# Tuning a helical minibinder against a START-like domain

The surface our binder covers belongs to a START-like domain-containing protein from Sphingobacterium. It combines an acidic patch of strands and loops, a polar helix, and another helix presenting tyrosine and valine.

Here is the target: MDQKVEIHLEYIINSSPRILFPYIQEPNALSQWFADDVNYKDGIYEFIWDDEVNRAKLVAIKENKSVRFKWLDDEPYYFEIEIIQDELTNDVALSITDYVKQDNLDDRKKIWANSIGYLQSVIGA

And here is our starting binder, with 67 residues in three helices: SQEAMIAAIIEELEAYLRRVEGRPEAERLTRQLKRLIKKLENGELKDDAQILFRYGARVSRARAILQ

Here is the predicted structure of the unmutated complex.
């Protein structure tokens, strides 16, 4: 029995929704921070970490706001990235929904934190 | 020409790879550099804008690490 728990993470990004959105949706932009490489063909994303190919499909998209990717080989799990802008401060954050085995929780959080560091470097934040 | 641009990009990416490889904080960048160089050598990227975008992002990250 393969049990994964839902996790939620949030990271402040010194940028705007319009600048950030390509980096959570476009294969070329995702490949700069989110994975070692991203291939795309016929509606299927291939996210590559350590030469392991992870196939996903973009199943929900809200322009400049959010994306959800469903794992084709690990149903029903998905990850979602939402761009949130605080109405009072105009601070912008990425809100992450992900699924991970309990034993891998700490490692997954470290991977996300490190990946956000790459994102901030690429966008000059 | 595109061939000349790609050759120059590969040379610069290889130089950065030599400088960052082995650094713990550059583990992902090292894999990203190797994969991009391989894609360029194999002709897998043909669009100039795509090539320049990937190249620029790799250089930006490498410079940040090497500061």
């Amino acid at each position: 029995m393969d049990q994964k728990v839902e996790i939620h993470l949030e990271y402040i990004i010194n940028s705007s929704p319009r600048i950030l959105f390509p980096y959570i949706q476009e294969p070329n932009a995702l490949s700069q921070w989110f994975a070692d490489d991203v291939n795309y063909k016929d509606g299927i994303y291939e996210f590559i970490w350590d030469d392991e190919v992870n196939r996903a499909k973009l199943v929900a998209i809200k322009e400049n706001k959010s994306v959800r990717f469903k794992w084709l080989d690990d149903e029903p799990y998905y990850f979602e990235i939402e761009i949130i802008q605080d109405e009072l401060t105009n601070d912008v954050a990425l809100s992450i929904t992900d699924y991970v085995k309990q034993d891998n929780l700490d490692d997954r959080k470290k991977i996300w934190a490190n990946s956000i560091g790459y994102l901030q470097s690429v966008i000059g934040a | 020409s595109q061939e000349a641009m790609i050759a120059a990009i590969i040379e610069e990416l290889e130089a950065y790879l030599r400088r960052v490889e082995g650094r713990p904080e550059a583990e992902r960048l090292t894999r990203q550099l190797k994969r991009l160089i391989k894609k360029l050598e194999n002709g897998e990227l043909k669009d100039d804008a795509q090539i320049l975008f990937r190249y620029g992002a790799r250089v930006s990250r490498a410079r940040a690490i090497l500061q």

All the structures and outcomes we will discuss are computed, and none has been confirmed by experiment. Substitutions always refer to the binder, and each variant is made from, and compared with, the best design so far.

## 1. R28P and R35E

We begin in helix 2. Binder R28 hydrogen-bonds to the target's W33 backbone and S115 and rests against Y118, while binder R35 forms salt bridges with target D37 and D51.

With proline and glutamate there, predicted affinity decreases. No reliable pose emerges, plausibly because proline disturbs the helix, glutamate repels the aspartates, or both.

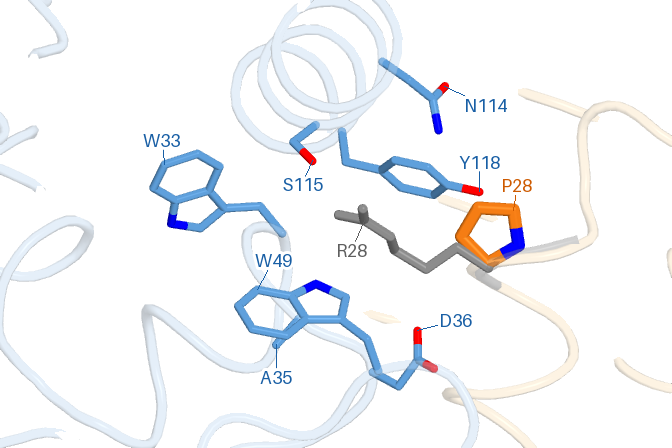
R28P laid onto the earlier pose, with the old side chain gray, the new one orange, and target residues, including W33, S115 and Y118, blue. These views use one predicted model apiece and draw its polar contacts as dashes; the text follows the consensus of the predictions, so the two can differ.

## 2. R61L

In helix 3, leucine replaces an arginine that lies against target Y118 and S121.

The variant ranks higher, and we keep it. Leucine contacts target Y118 and V122, and binder Q32 now reaches that tyrosine too. A nonpolar side chain probably suits this hydrophobic patch better.

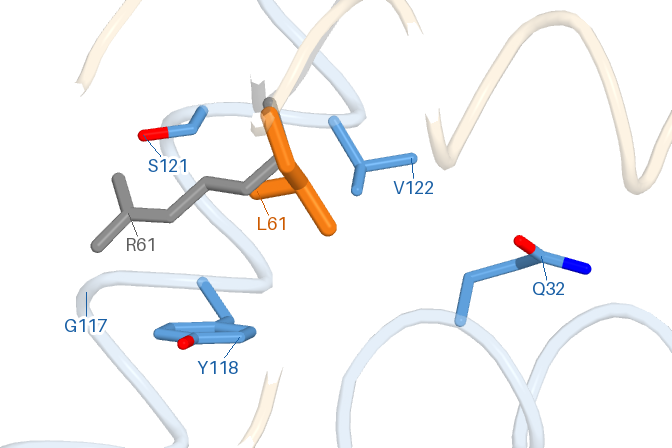
R61L beside target Y118, S121 and V122.

## 3. R28K and A64K

Lysines replace R28, which bonds to target W33 and S115, and A64, which has no lasting contact.

The pair is predicted to improve binding and carries forward. K28 hydrogen-bonds to the target backbone at W33 and F34, and K64 does so at S121. Lysine's ammonium group suits backbone carbonyls, so either could contribute.

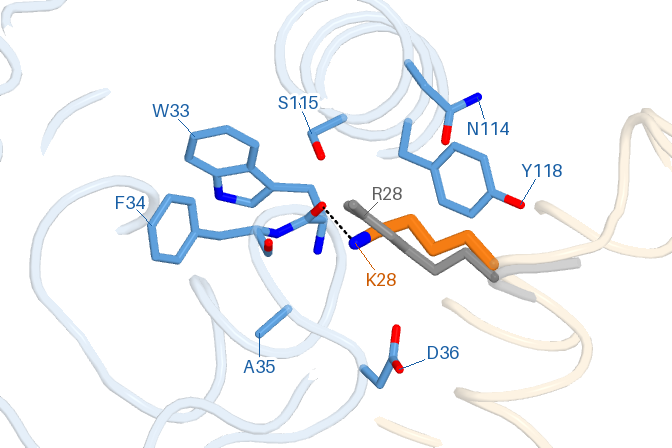
R28K near target W33, F34 and Y118.

## 4. D48A and F53E

Both positions are in helix 3. D48 has no steady partner, while F53 leans on target N28, A29 and Q32.

Predicted affinity increases, so both substitutions stay. E53 hydrogen-bonds to target N28, binder Q50 loses its bond to that residue, and binder R54 gains one to target S31. This polar helix may prefer a polar partner, though we cannot separate the two substitutions.

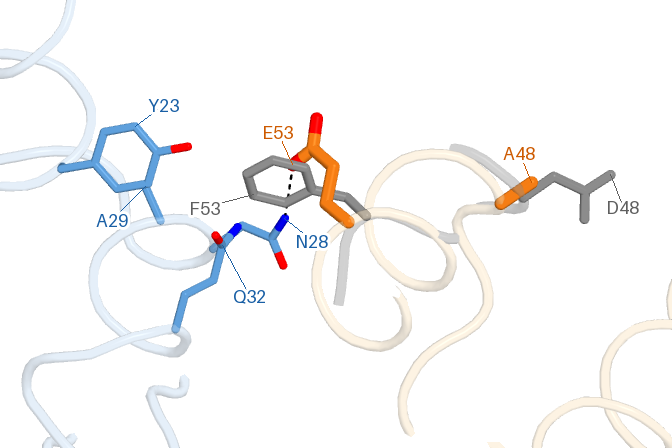
F53E and D48A, with target Y23, N28, A29 and Q32.

## 5. R31E and K39N

Back in helix 2, R31 forms a salt bridge with target D36, and K39 with target D37.

This variant ranks far lower and cannot be placed with confidence. Reversing one positive charge and removing another probably spoils the match to the acidic patch.

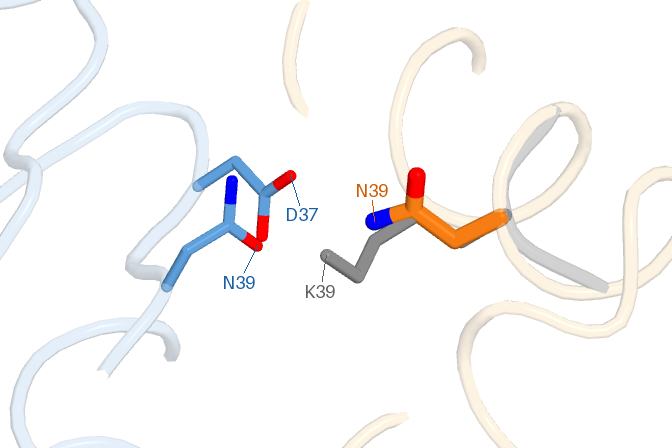
K39N laid onto the earlier pose, near target D37 and N39.

## 6. Q50E and L61K

In helix 3, Q50 touches target N28, and L61 covers target Y118 and V122.

Predicted affinity decreases sharply, and the pose becomes uncertain. Lysine returns a charge to the hydrophobic patch, a plausible cost, but glutamate may share the blame.

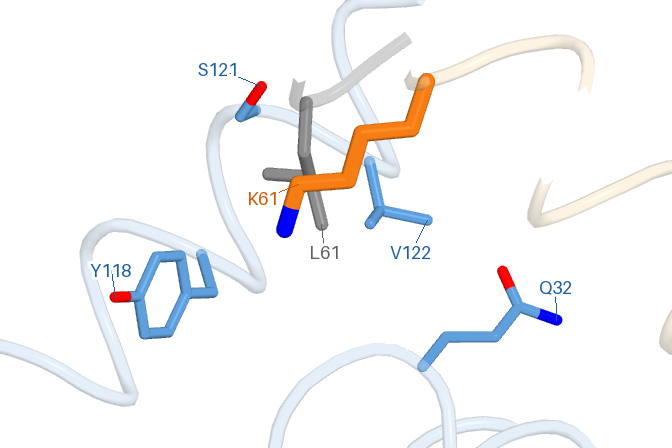
L61K beside target Y118 and V122.

## 7. R54L

R54, in helix 3, hydrogen-bonds to the target's N28, S31 and V38 backbone, and pairs with its D37.

Leucine alone is predicted to impair binding severely, leaving no dependable pose. It can make none of those polar interactions, which suggests that the arginine is an anchor.

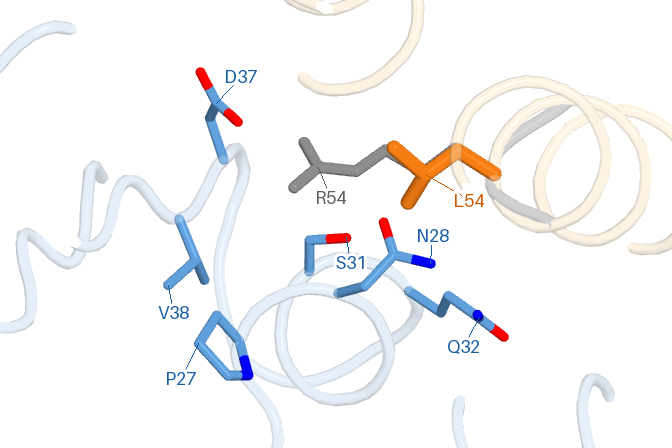
R54L laid onto the earlier pose, among target N28, S31, D37 and V38.

## 8. K28S, E53T and R54H

K28 holds the target backbone at W33 and F34, while E53 and R54 both bond to target N28.

The variant greatly underperforms in silico. The binder shifts to another site, with H54 against target D86 and D91. The shorter side chains may fail to reach the original partners.

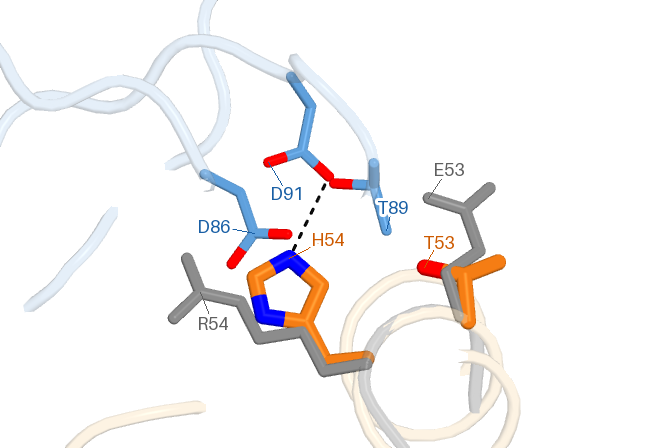
R54H and E53T near target D86, T89 and D91, with the old binder laid onto the new pose.

## 9. A57L

Leucine replaces a helix 3 alanine that sits against target Q32.

This is expected to reduce affinity greatly, and no clear pose is found. The likely reason is a lack of room for a larger side chain.

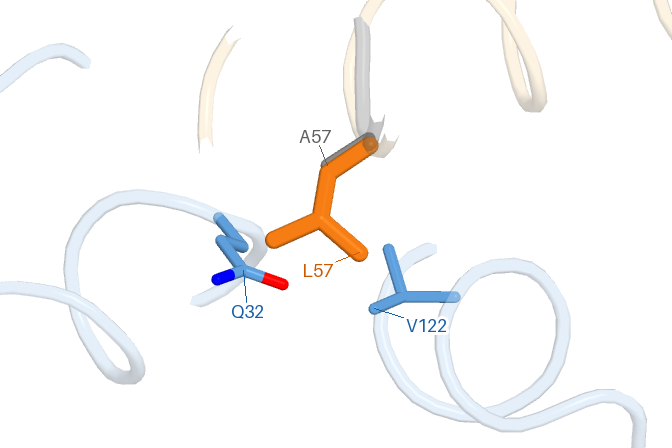
A57L laid onto the earlier pose, beside target Q32 and V122.

## 10. R35E and K64L

R35 bridges target D37 and D51, whereas K64 by now only grazes target S121.

The variant ranks far lower, without a convincing pose. Charge repulsion at position 35 is the natural suspect, although it is not tested alone.

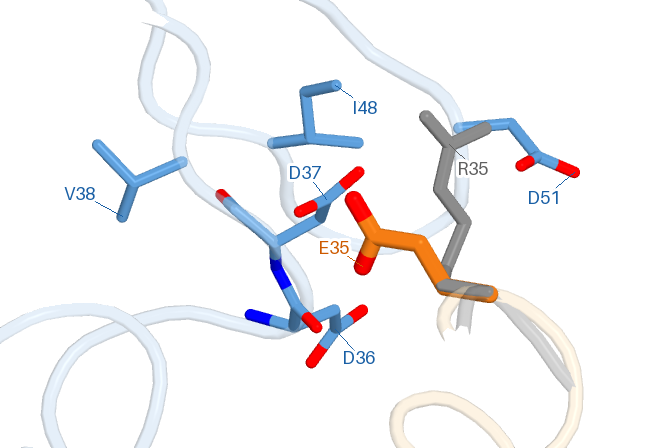
R35E laid onto the earlier pose, near target D36, D37 and D51.

## 11. E25D and A57F

E25, in a loop, just brushes target Y118, and A57 touches target Q32.

Predicted affinity decreases steeply. F57 reaches target Q32 and V122, and binder K28 gains contact with target S115, but helix 2 loses its bond to target W33 and some packing against D36 and Y118. As with leucine, bulk at position 57 may push the binder out of place.

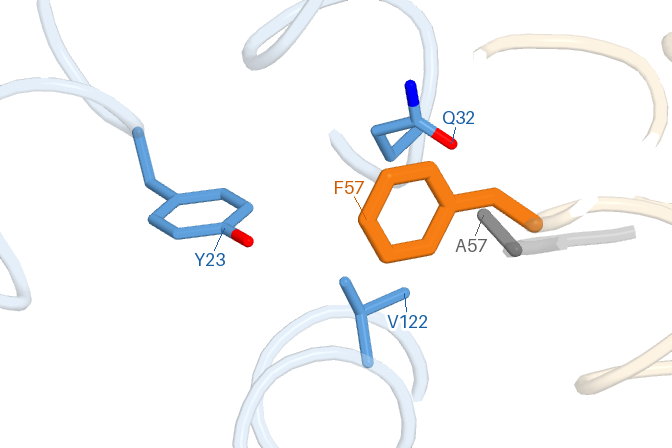
A57F among target Y23, Q32 and V122.

## 12. K28R, R35A and Q50A

K28 bonds to the target backbone, R35 engages the acidic patch, and Q50 touches target N28.

Together these substitutions are predicted to impair binding greatly. The binder relocates, with R28 forming salt bridges to target E10 and D86. Arginine at 28 fits the original pose in the starting design, so the alanines seem likelier causes.

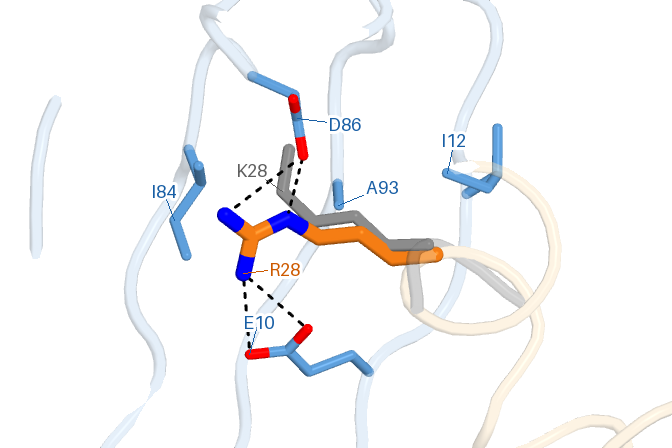
K28R near target E10, I12, I84 and D86, with the old binder laid onto the new pose.

## 13. E25M, R35H and R54H

E25 skims target Y118, while R35 and R54 converge on target D37.

The variant underperforms badly in silico, and its placement is unresolved. Histidine is shorter than arginine and mostly neutral, so it probably cannot sustain the salt bridges.

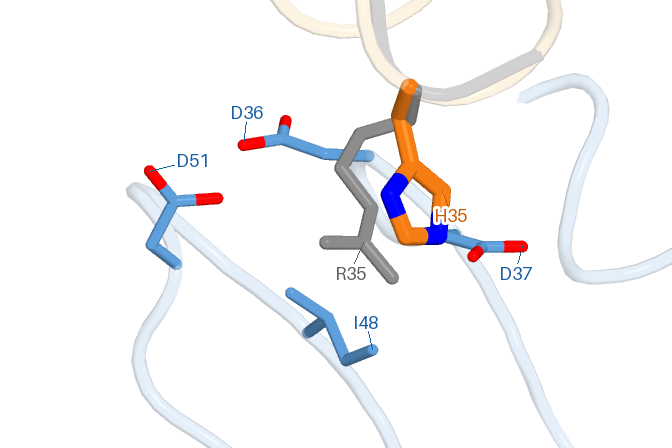
R35H laid onto the earlier pose, near target D37, I48 and D51.

## 14. E12D, E41K and L52Q

These positions lie in helices 1, 2 and 3 respectively, and none consistently touches the target.

The combination is expected to enhance affinity and becomes the best design so far. The new residues make no steady contacts either, so the interface does not explain the gain.

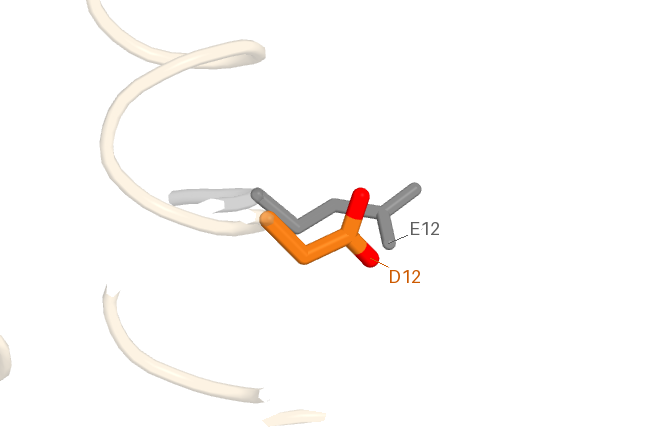
E12D, with no target residue close enough to draw.

## 15. R35A and Q50A

Alanines replace R35, the partner of target D37 and D51, and Q50, which rests on target N28.

The variant ranks much lower. A35 still touches target D37, but the salt bridges are gone, and A50 scarcely reaches target N28. Either loss could matter.

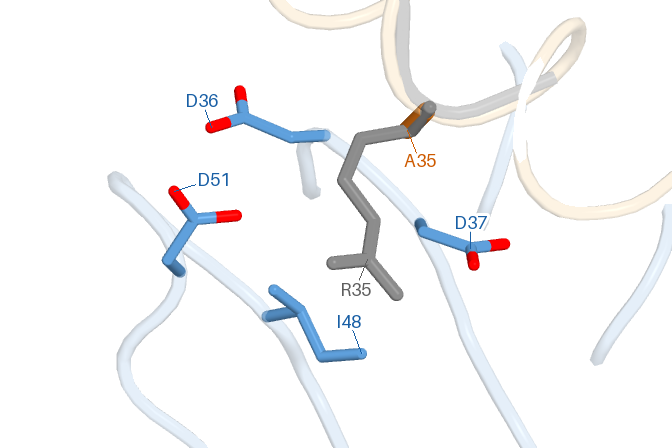
R35A with target D36, D37, I48 and D51.

## 16. K34R and Q50A

K34, in helix 2, has no regular target contact, and Q50 lies against target N28.

Predicted affinity decreases greatly. R34 finds no partner, and A50 nearly loses touch with the target. Because K34R is conservative, suspicion falls on the missing glutamine, though no variant isolates it.

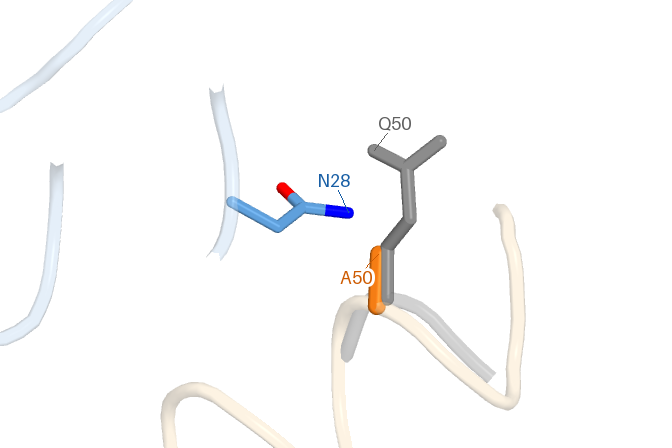
Q50A beside target N28.

## 17. A15S, R35A and R58A

A15, in helix 1, makes no steady contact. R35 pairs with the target's aspartates, and R58, in helix 3, bonds to the backbone of target S31.

These substitutions are expected to reduce affinity sharply, and no trustworthy pose results. Losing the arginines' polar interactions is the likely cause.

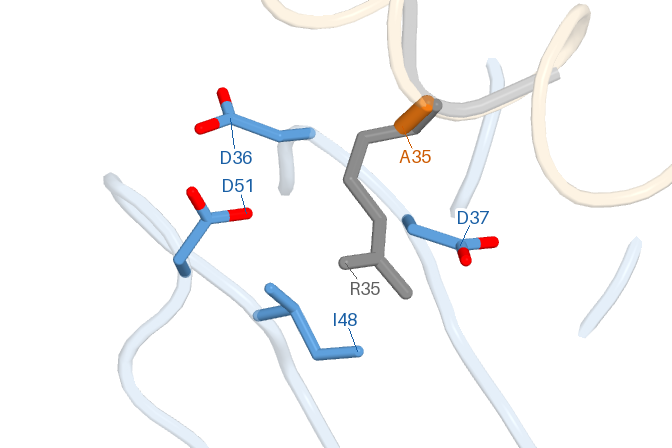
R35A laid onto the earlier pose, near target D37 and D51.

## What this target wants

The best design overall is variant 14, which ranks far higher than the start. It carries E12D, R28K, E41K, D48A, L52Q, F53E, R61L and A64K.

Here is its sequence: SQEAMIAAIIEDLEAYLRRVEGRPEAEKLTRQLKRLIKKLKNGELKDAAQIQERYGARVSLARKILQ

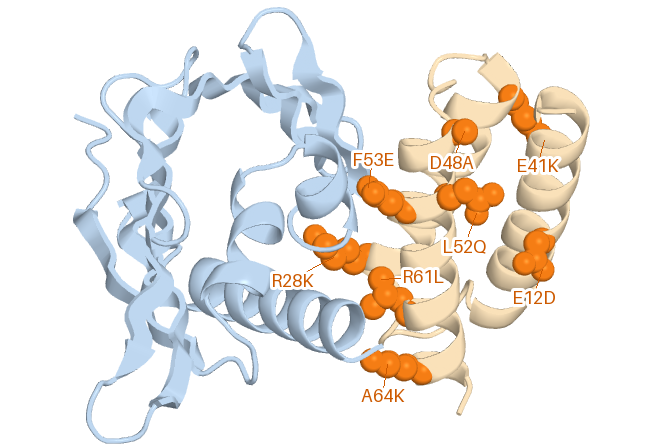
The final complex, with the target pale blue, the binder pale orange, and side chains that differ from the start as orange spheres.

The predictions favor long, positive side chains facing the target's D36, D37 and D51: arginines at binder positions 31, 35 and 54, and lysine at 39. The evidence is most direct for R54, and every variant that replaces R35 also ranks lower.

They favor hydrogen-bond donors toward the target backbone, supplied by binder K28, Q32 and R58, and polar partners for target N28, supplied by binder Q50 and E53. Support here comes from modelled contacts and combined substitutions.

Against target Y118 and V122, they favor leucine at binder position 61, with a small alanine nearby at 57. What they disfavor is acidic or shortened side chains opposite the aspartates, charge at 61, and bulk at 57.